# Reading a nanobody interface, change by change

The target, a death-on-curing family toxin from a Flammeovirgaceae type II toxin-antitoxin system: MMELEDIIKIHQYLVKEFGGHNGIRDKELLSSAILRPFMTFGGMELYKTPEERASAYLESILVNHPFVDGNKRTGYTLMRLMLLNNGKDLKATKKERYEMIMKVASGEYDYDHILNWLFRHTTKRK

The starting nanobody: EVQLQASGGGFVQPGGSLRLSCAASGYTISAYAMGWFRQAPGKEREFVSAIRSGSSGRTYYADSVKGRFTISRDNSKNTVYLQMNSLRAEDTATYYCAPGKYYYLLGRGREYSYWGQGTQVTVSS

The binder's framework and CDR loops surround the target loop spanning F38 to G43, while CDR2 also reaches target Y47, E59, Y111 and D112. Numbering is sequential along each chain, without an antibody scheme, and every change is in the binder. All structures are models, and the binding effects are computed from them rather than measured.

## A50R and R58H

In CDR2, A50 rests against target F41, and R58 forms a salt bridge with target D112. Is this variant predicted to bind more strongly than the start, or more weakly?

Far more weakly, with no reliable pose. Arginine may crowd F41, and histidine probably cannot keep the salt bridge.

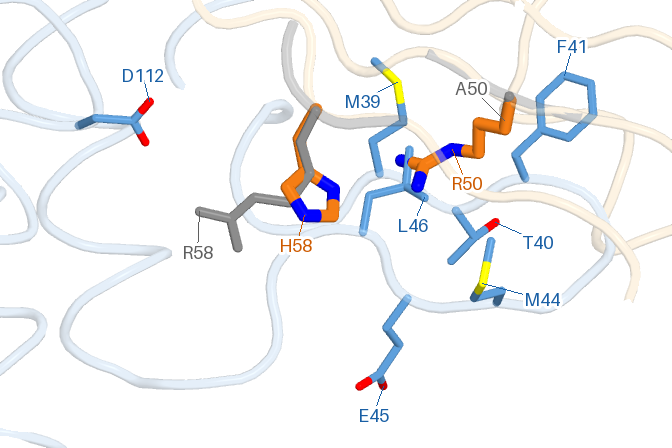
A50R and R58H overlaid on the earlier pose near target F41 and D112, with old side chains gray, new ones orange and target residues blue. Throughout, dashed lines are the polar contacts of just the one model drawn; the text counts only contacts that most of the models share.

## A50S and S56G

A50 touches target F41, and S56 in CDR2 touches target Y111. How would these changes alter predicted engagement?

They weaken it greatly, leaving no dependable pose. A hydroxyl may suit the aromatic neighbor poorly, or glycine may loosen the loop.

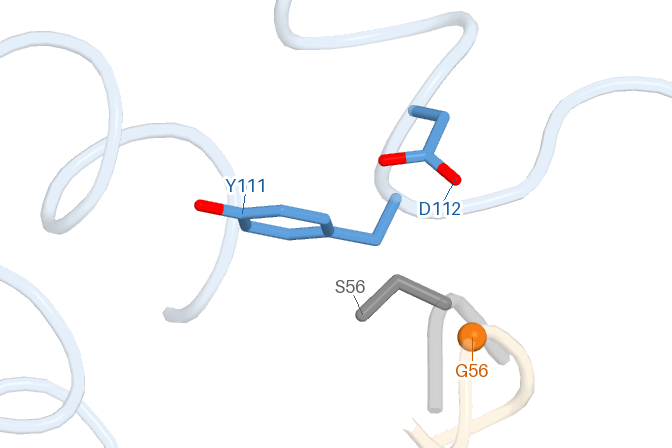
S56G near target Y111 and D112.

## A50G

This change alone removes the methyl group facing target F41. Before we order it, is it expected to hurt binding?

No, it is essentially neutral. Binder A33 and Y60 now meet F41, perhaps compensating as binder F37 loses contact. The start remains the running best.

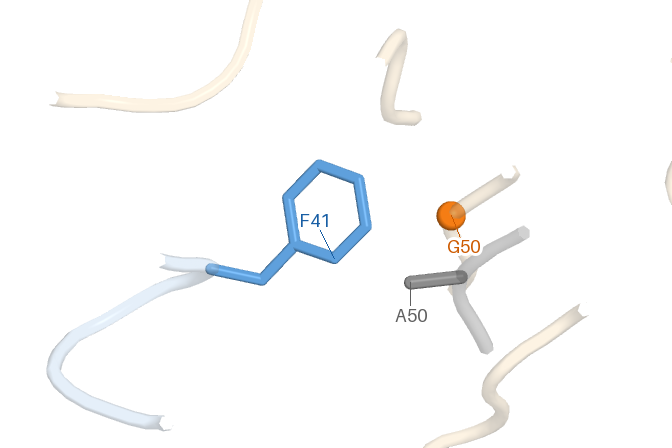
A50G beside target F41.

## R52W, G54A and Y104F

In CDR2, R52 hydrogen-bonds to the target L46 backbone and lies against target Y47 and Y111, while G54 grazes target R36 and E59. Y104 in CDR3 touches target M1. Is the predicted effect on affinity positive, negative or null?

Strongly negative, and the pose is uncertain. Tryptophan may be unable to mimic arginine's long, flexible reach, though any of the changes could contribute.

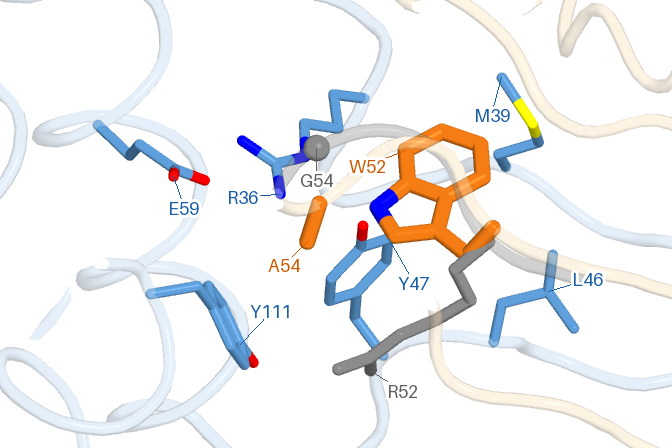
R52W and G54A overlaid on the earlier pose near target L46, Y47 and Y111.

## S53A and G54D

In CDR2, the S53 backbone hydrogen-bonds to target R36, which G54 only brushes. Does this pair impair predicted binding?

No, it improves it and becomes the running best. A53 makes little contact, but D54 hydrogen-bonds to target Y47 and nestles against it and Y111. That plausibly outweighs sitting near negatively charged target E59.

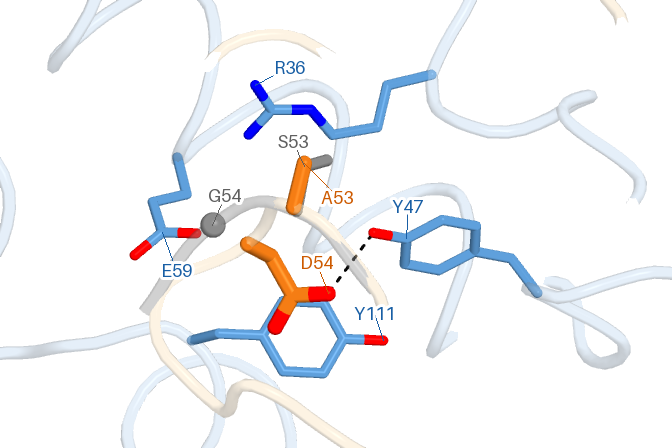
S53A and G54D among target R36, Y47, E59 and Y111.

## Y103F and Y104R

These CDR3 tyrosines touch target F38 and M1, respectively. Should we expect a stronger binder than the running best, or a weaker one?

Neither; the prediction is about equal, and the pair is set aside. F103 keeps F38, adding a backbone hydrogen bond to it and contact with target T40. R104 still meets M1. Neither tyrosine hydroxyl seems essential.

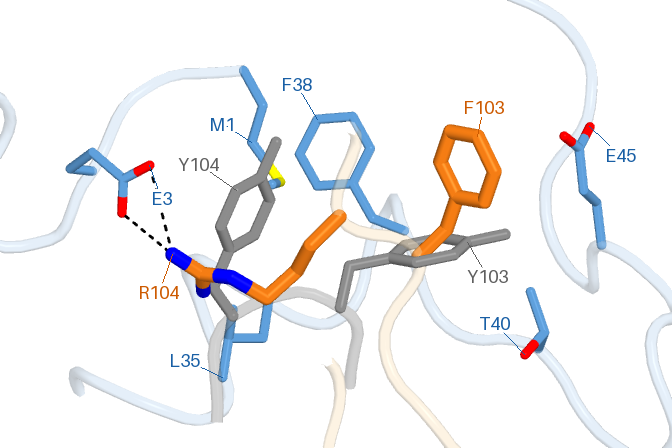
Y103F and Y104R near target M1, F38 and T40.

## S56A, G100A and Y104N

S56 touches target Y111, G100 in CDR3 skims target M39 to F41, and Y104 touches target M1. What happens to modelled engagement?

It weakens. A56 keeps Y111 and A100 meets M39, but N104 has no lasting contact and binder L105 leaves target L35. Lost CDR3 packing may explain it.

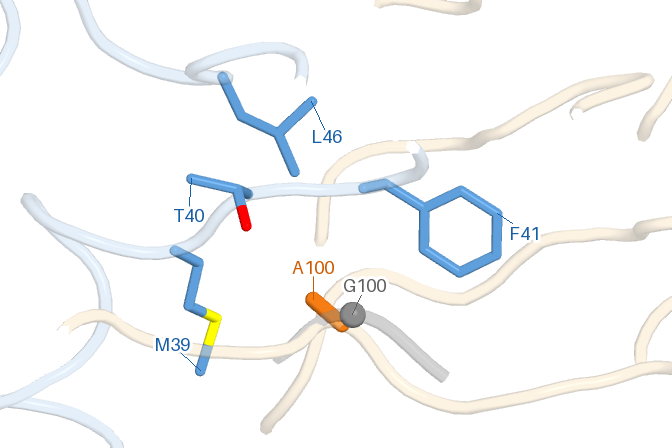
G100A beside target M39, T40 and F41.

## D54S, G100L and R108N

D54 bonds to target Y47. In CDR3, G100 skims the target loop and R108 has no stable partner. Is this trio expected to hurt binding?

Yes, severely, and no convincing pose emerges. Serine may forfeit the Y47 bond, and leucine may not fit where glycine sat.

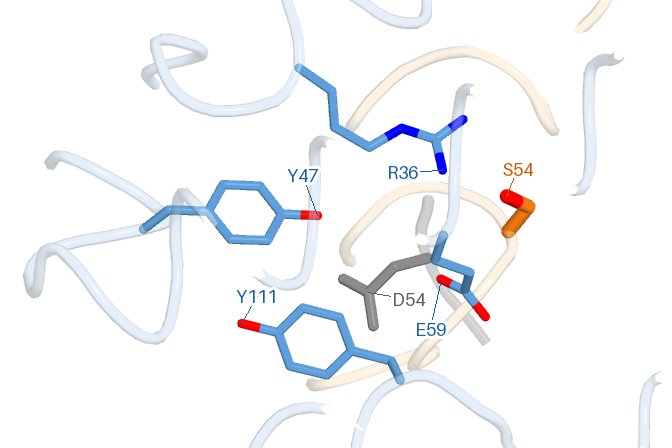
D54S overlaid on the earlier pose near target Y47, E59 and Y111.

## D54G and Y103T

D54 engages target Y47 and Y111, and Y103 lies against target F38. Which way does predicted affinity move, if at all?

Down. T103 hydrogen-bonds to the F38 backbone, but G54 loses both tyrosines and binder S55 loses its backbone bond to target E59. Aspartate may help organize CDR2.

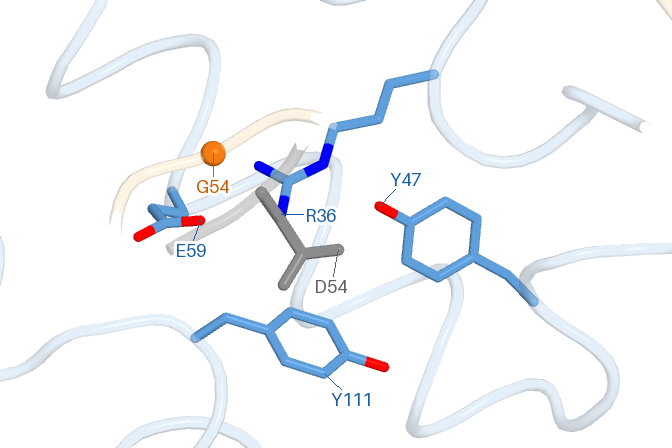
D54G near target Y47, E59 and Y111.

## A31L

A31 in CDR1 hardly reaches target S32 and R36. Does leucine impair predicted binding?

No, it improves it, giving a new running best. L31 lies along target helix residues E28, L29 and S32, probably burying surface that alanine left open. Elsewhere, binder Y103 gains target E45 while binder L105 leaves target L35.

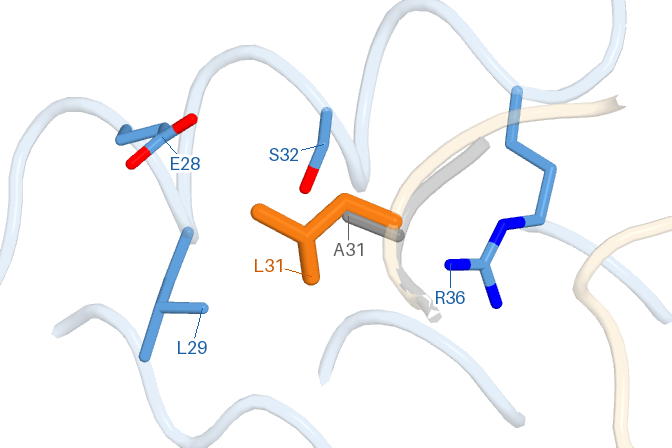
A31L beside target E28, L29 and S32.

## A53V and D54S

A53 grazes target R36, and D54 bonds to target Y47. Is the predicted binder stronger than the running best, or weaker?

Much weaker. V53 meets R36, but S54 holds nothing steadily. Binder S55 loses bonds to target E59 and Y111, and binder R58 its bridge to target D112, suggesting that the whole loop is unsettled.

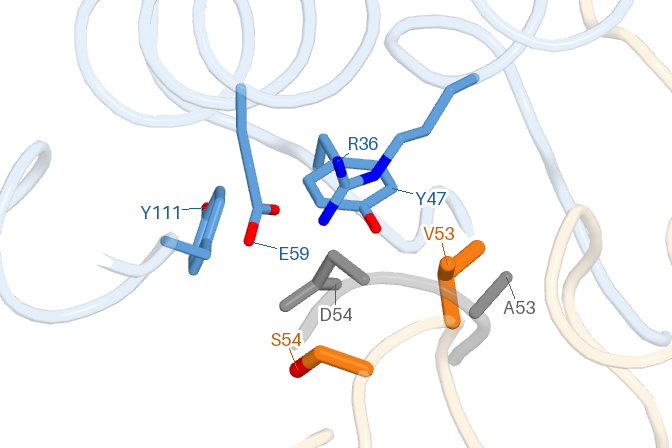
A53V and D54S near target R36, Y47 and Y111.

## D54G and K101R

D54 engages the target tyrosines, while K101 in CDR3 bonds to target T40 through its backbone. How does modelled engagement respond?

It weakens sharply, and the pose moves. R101 keeps the T40 bonds, but G54 loses the tyrosines, binder S55 its backbone bond to target E59, and binder R58 a bridge to target E52. Removing aspartate is again a likely contributor.

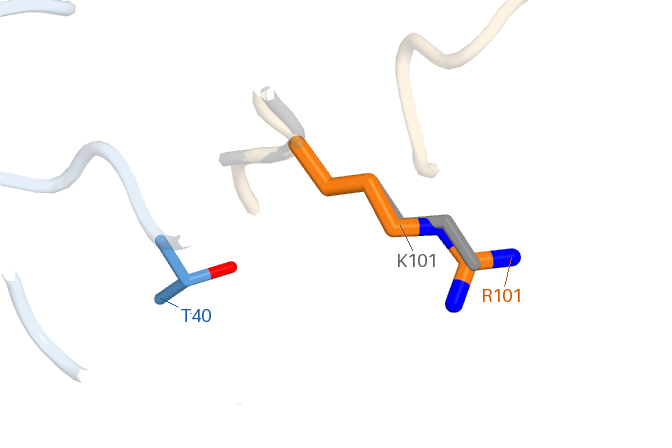
K101R beside target T40.

## L31D and L106T

L31 covers target E28, L29 and S32, and L106 in CDR3 touches target E3. Would we expect binding to suffer?

Yes, greatly. D31 keeps only S32, and T106 scarcely reaches E3. Both shed nonpolar surface, and aspartate may also be repelled by E28.

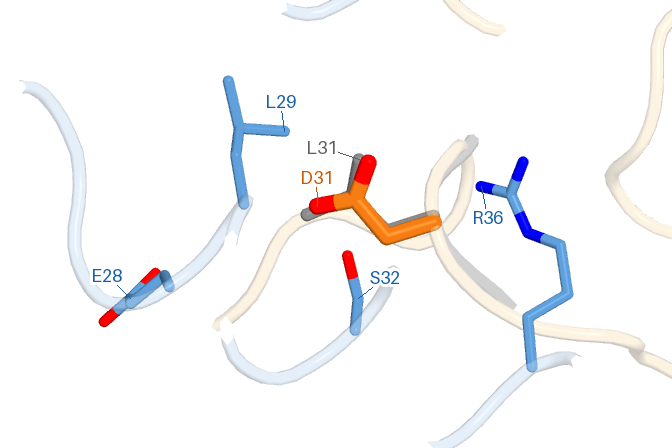
L31D near target E28, L29 and S32.

## L31I and Y32L

These CDR1 neighbors both touch target S32, and L31 also covers target E28 and L29. Is the predicted effect positive, negative or null?

Strongly negative. I31 makes no steady contact, L32 meets target R36 and M39, and binder D54 trades packing on target Y47 for a bridge to R36. Shape may matter here as much as hydrophobicity.

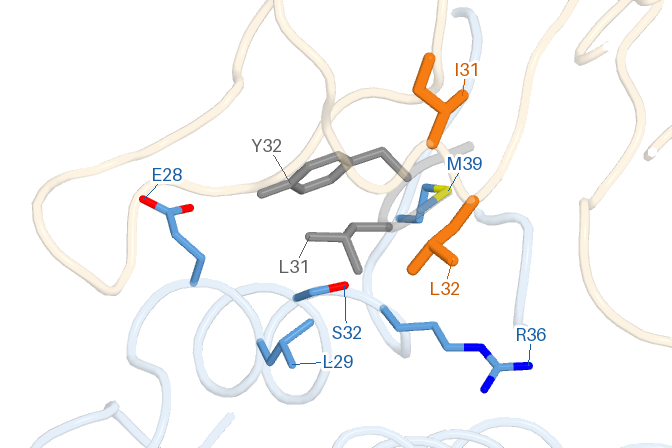
L31I and Y32L near target L29, S32, R36 and M39.

## P99I

P99 in CDR3 only brushes target F41. Does replacing it impair predicted binding?

Yes, badly, with no trustworthy pose. Contacts do not explain this; proline's rigid ring may set the loop's shape.

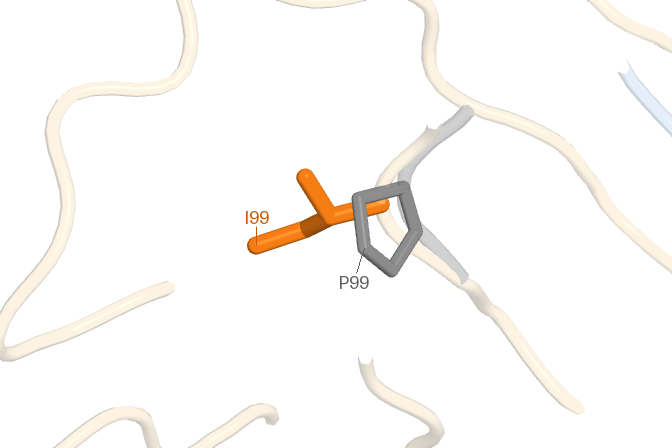
P99I overlaid on the earlier pose, with no target residue close enough to draw.

## Y32G, Y103H and L106F

Y32 touches target S32, Y103 target F38, T40 and E45, and L106 target E3. Is the prediction stronger or weaker than for the running best?

Weaker. F106 reaches target M1, M2, L35 and F38, but G32 makes almost no contact and H103 gives up T40 and E45. Those losses may outweigh the gain.

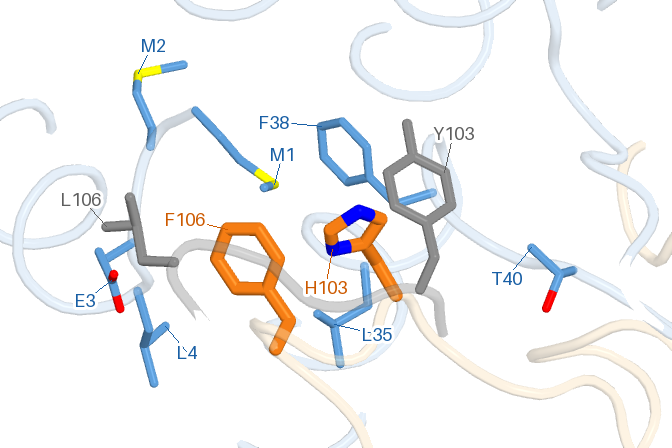
Y103H and L106F near target M1, M2, L35 and F38.

## A53S, K101S and S113Y

A53 grazes target R36, K101 bonds to target T40, and S113 in CDR3 has no steady partner. How does predicted engagement change?

It strengthens, and this becomes the running best. S53 hydrogen-bonds to R36, and S101 keeps a backbone bond to T40. Y113 lies against target F41 and bonds to the target G42 backbone, while binder E111 gains bonds to target T40 and G43. A fuller grip on this loop probably helps, although binder Y103 loses some packing and no change is isolated.

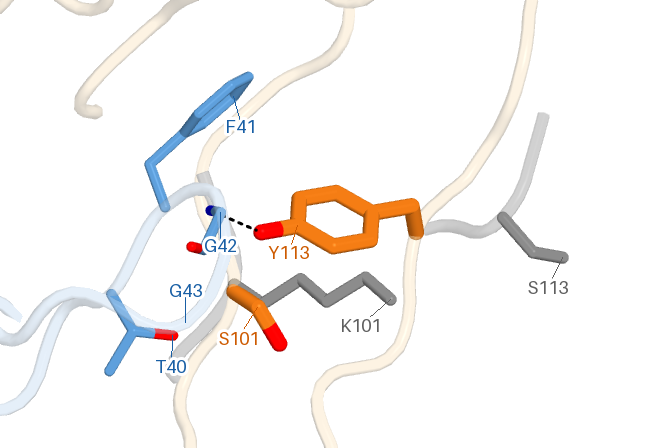
K101S and S113Y around target T40 to G43.

## L31T, R52N and Y102K

L31 covers target E28, L29 and S32, R52 spans target L46, Y47 and Y111, and Y102 in CDR3 touches target L35. Are these changes expected to hurt binding?

Yes, heavily, leaving no credible pose. Each may strip away packing, so the blame cannot be assigned.

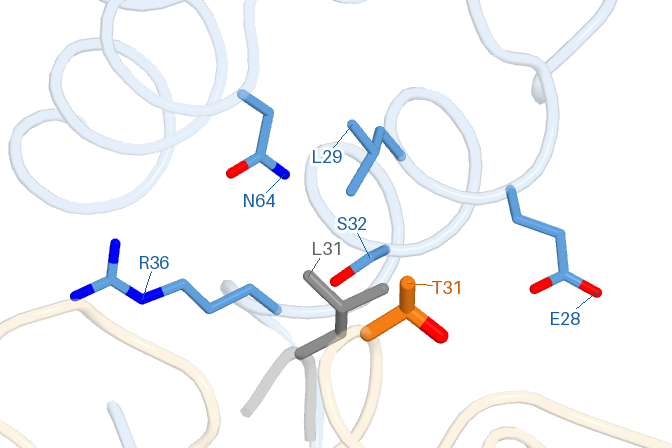
L31T near target E28, L29 and S32.

## What this target wants

The overall best carries A31L, G54D, K101S and S113Y, with serine restored at 53, and is predicted to bind far better than the start: EVQLQASGGGFVQPGGSLRLSCAASGYTISLYAMGWFRQAPGKEREFVSAIRSDSSGRTYYADSVKGRFTISRDNSKNTVYLQMNSLRAEDTATYYCAPGSYYYLLGRGREYYYWGQGTQVTVSS

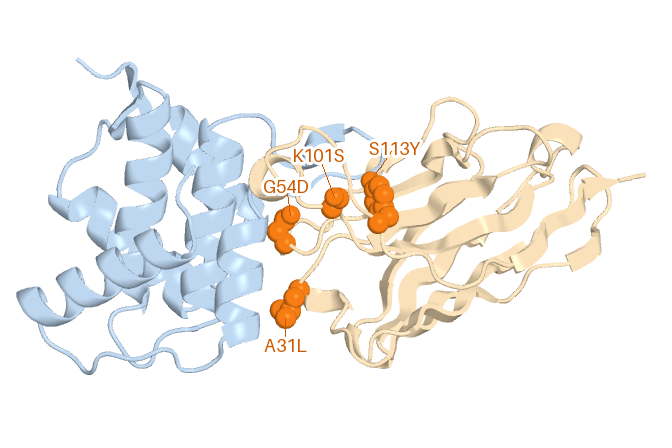
The final complex, with the target pale blue, the binder pale orange and side chains differing from the start as orange spheres.

The predictions favor enclosing target F41 with binder aromatics at 37, 47 and 113, beside a small nonpolar residue at 50. Binder S101 and E111 add hydrogen bonds along the same target loop.

In CDR2, they favor aspartate at 54 against target Y47 and Y111, serines at 53 and 55 for hydrogen bonding, and arginines at 52 and 58, the latter pairing with target E52 and D112. In CDR1, they favor leucine at 31 against the target helix, with tyrosine beside it.

They argue against replacing P99, the clearest single liability. More tentatively, since these changes came in groups, avoid shrinking D54, replacing either CDR2 arginine, putting polar residues at 50, or using polar or β-branched residues at 31. Extra contacts alone do not ensure better predicted binding when established ones are lost.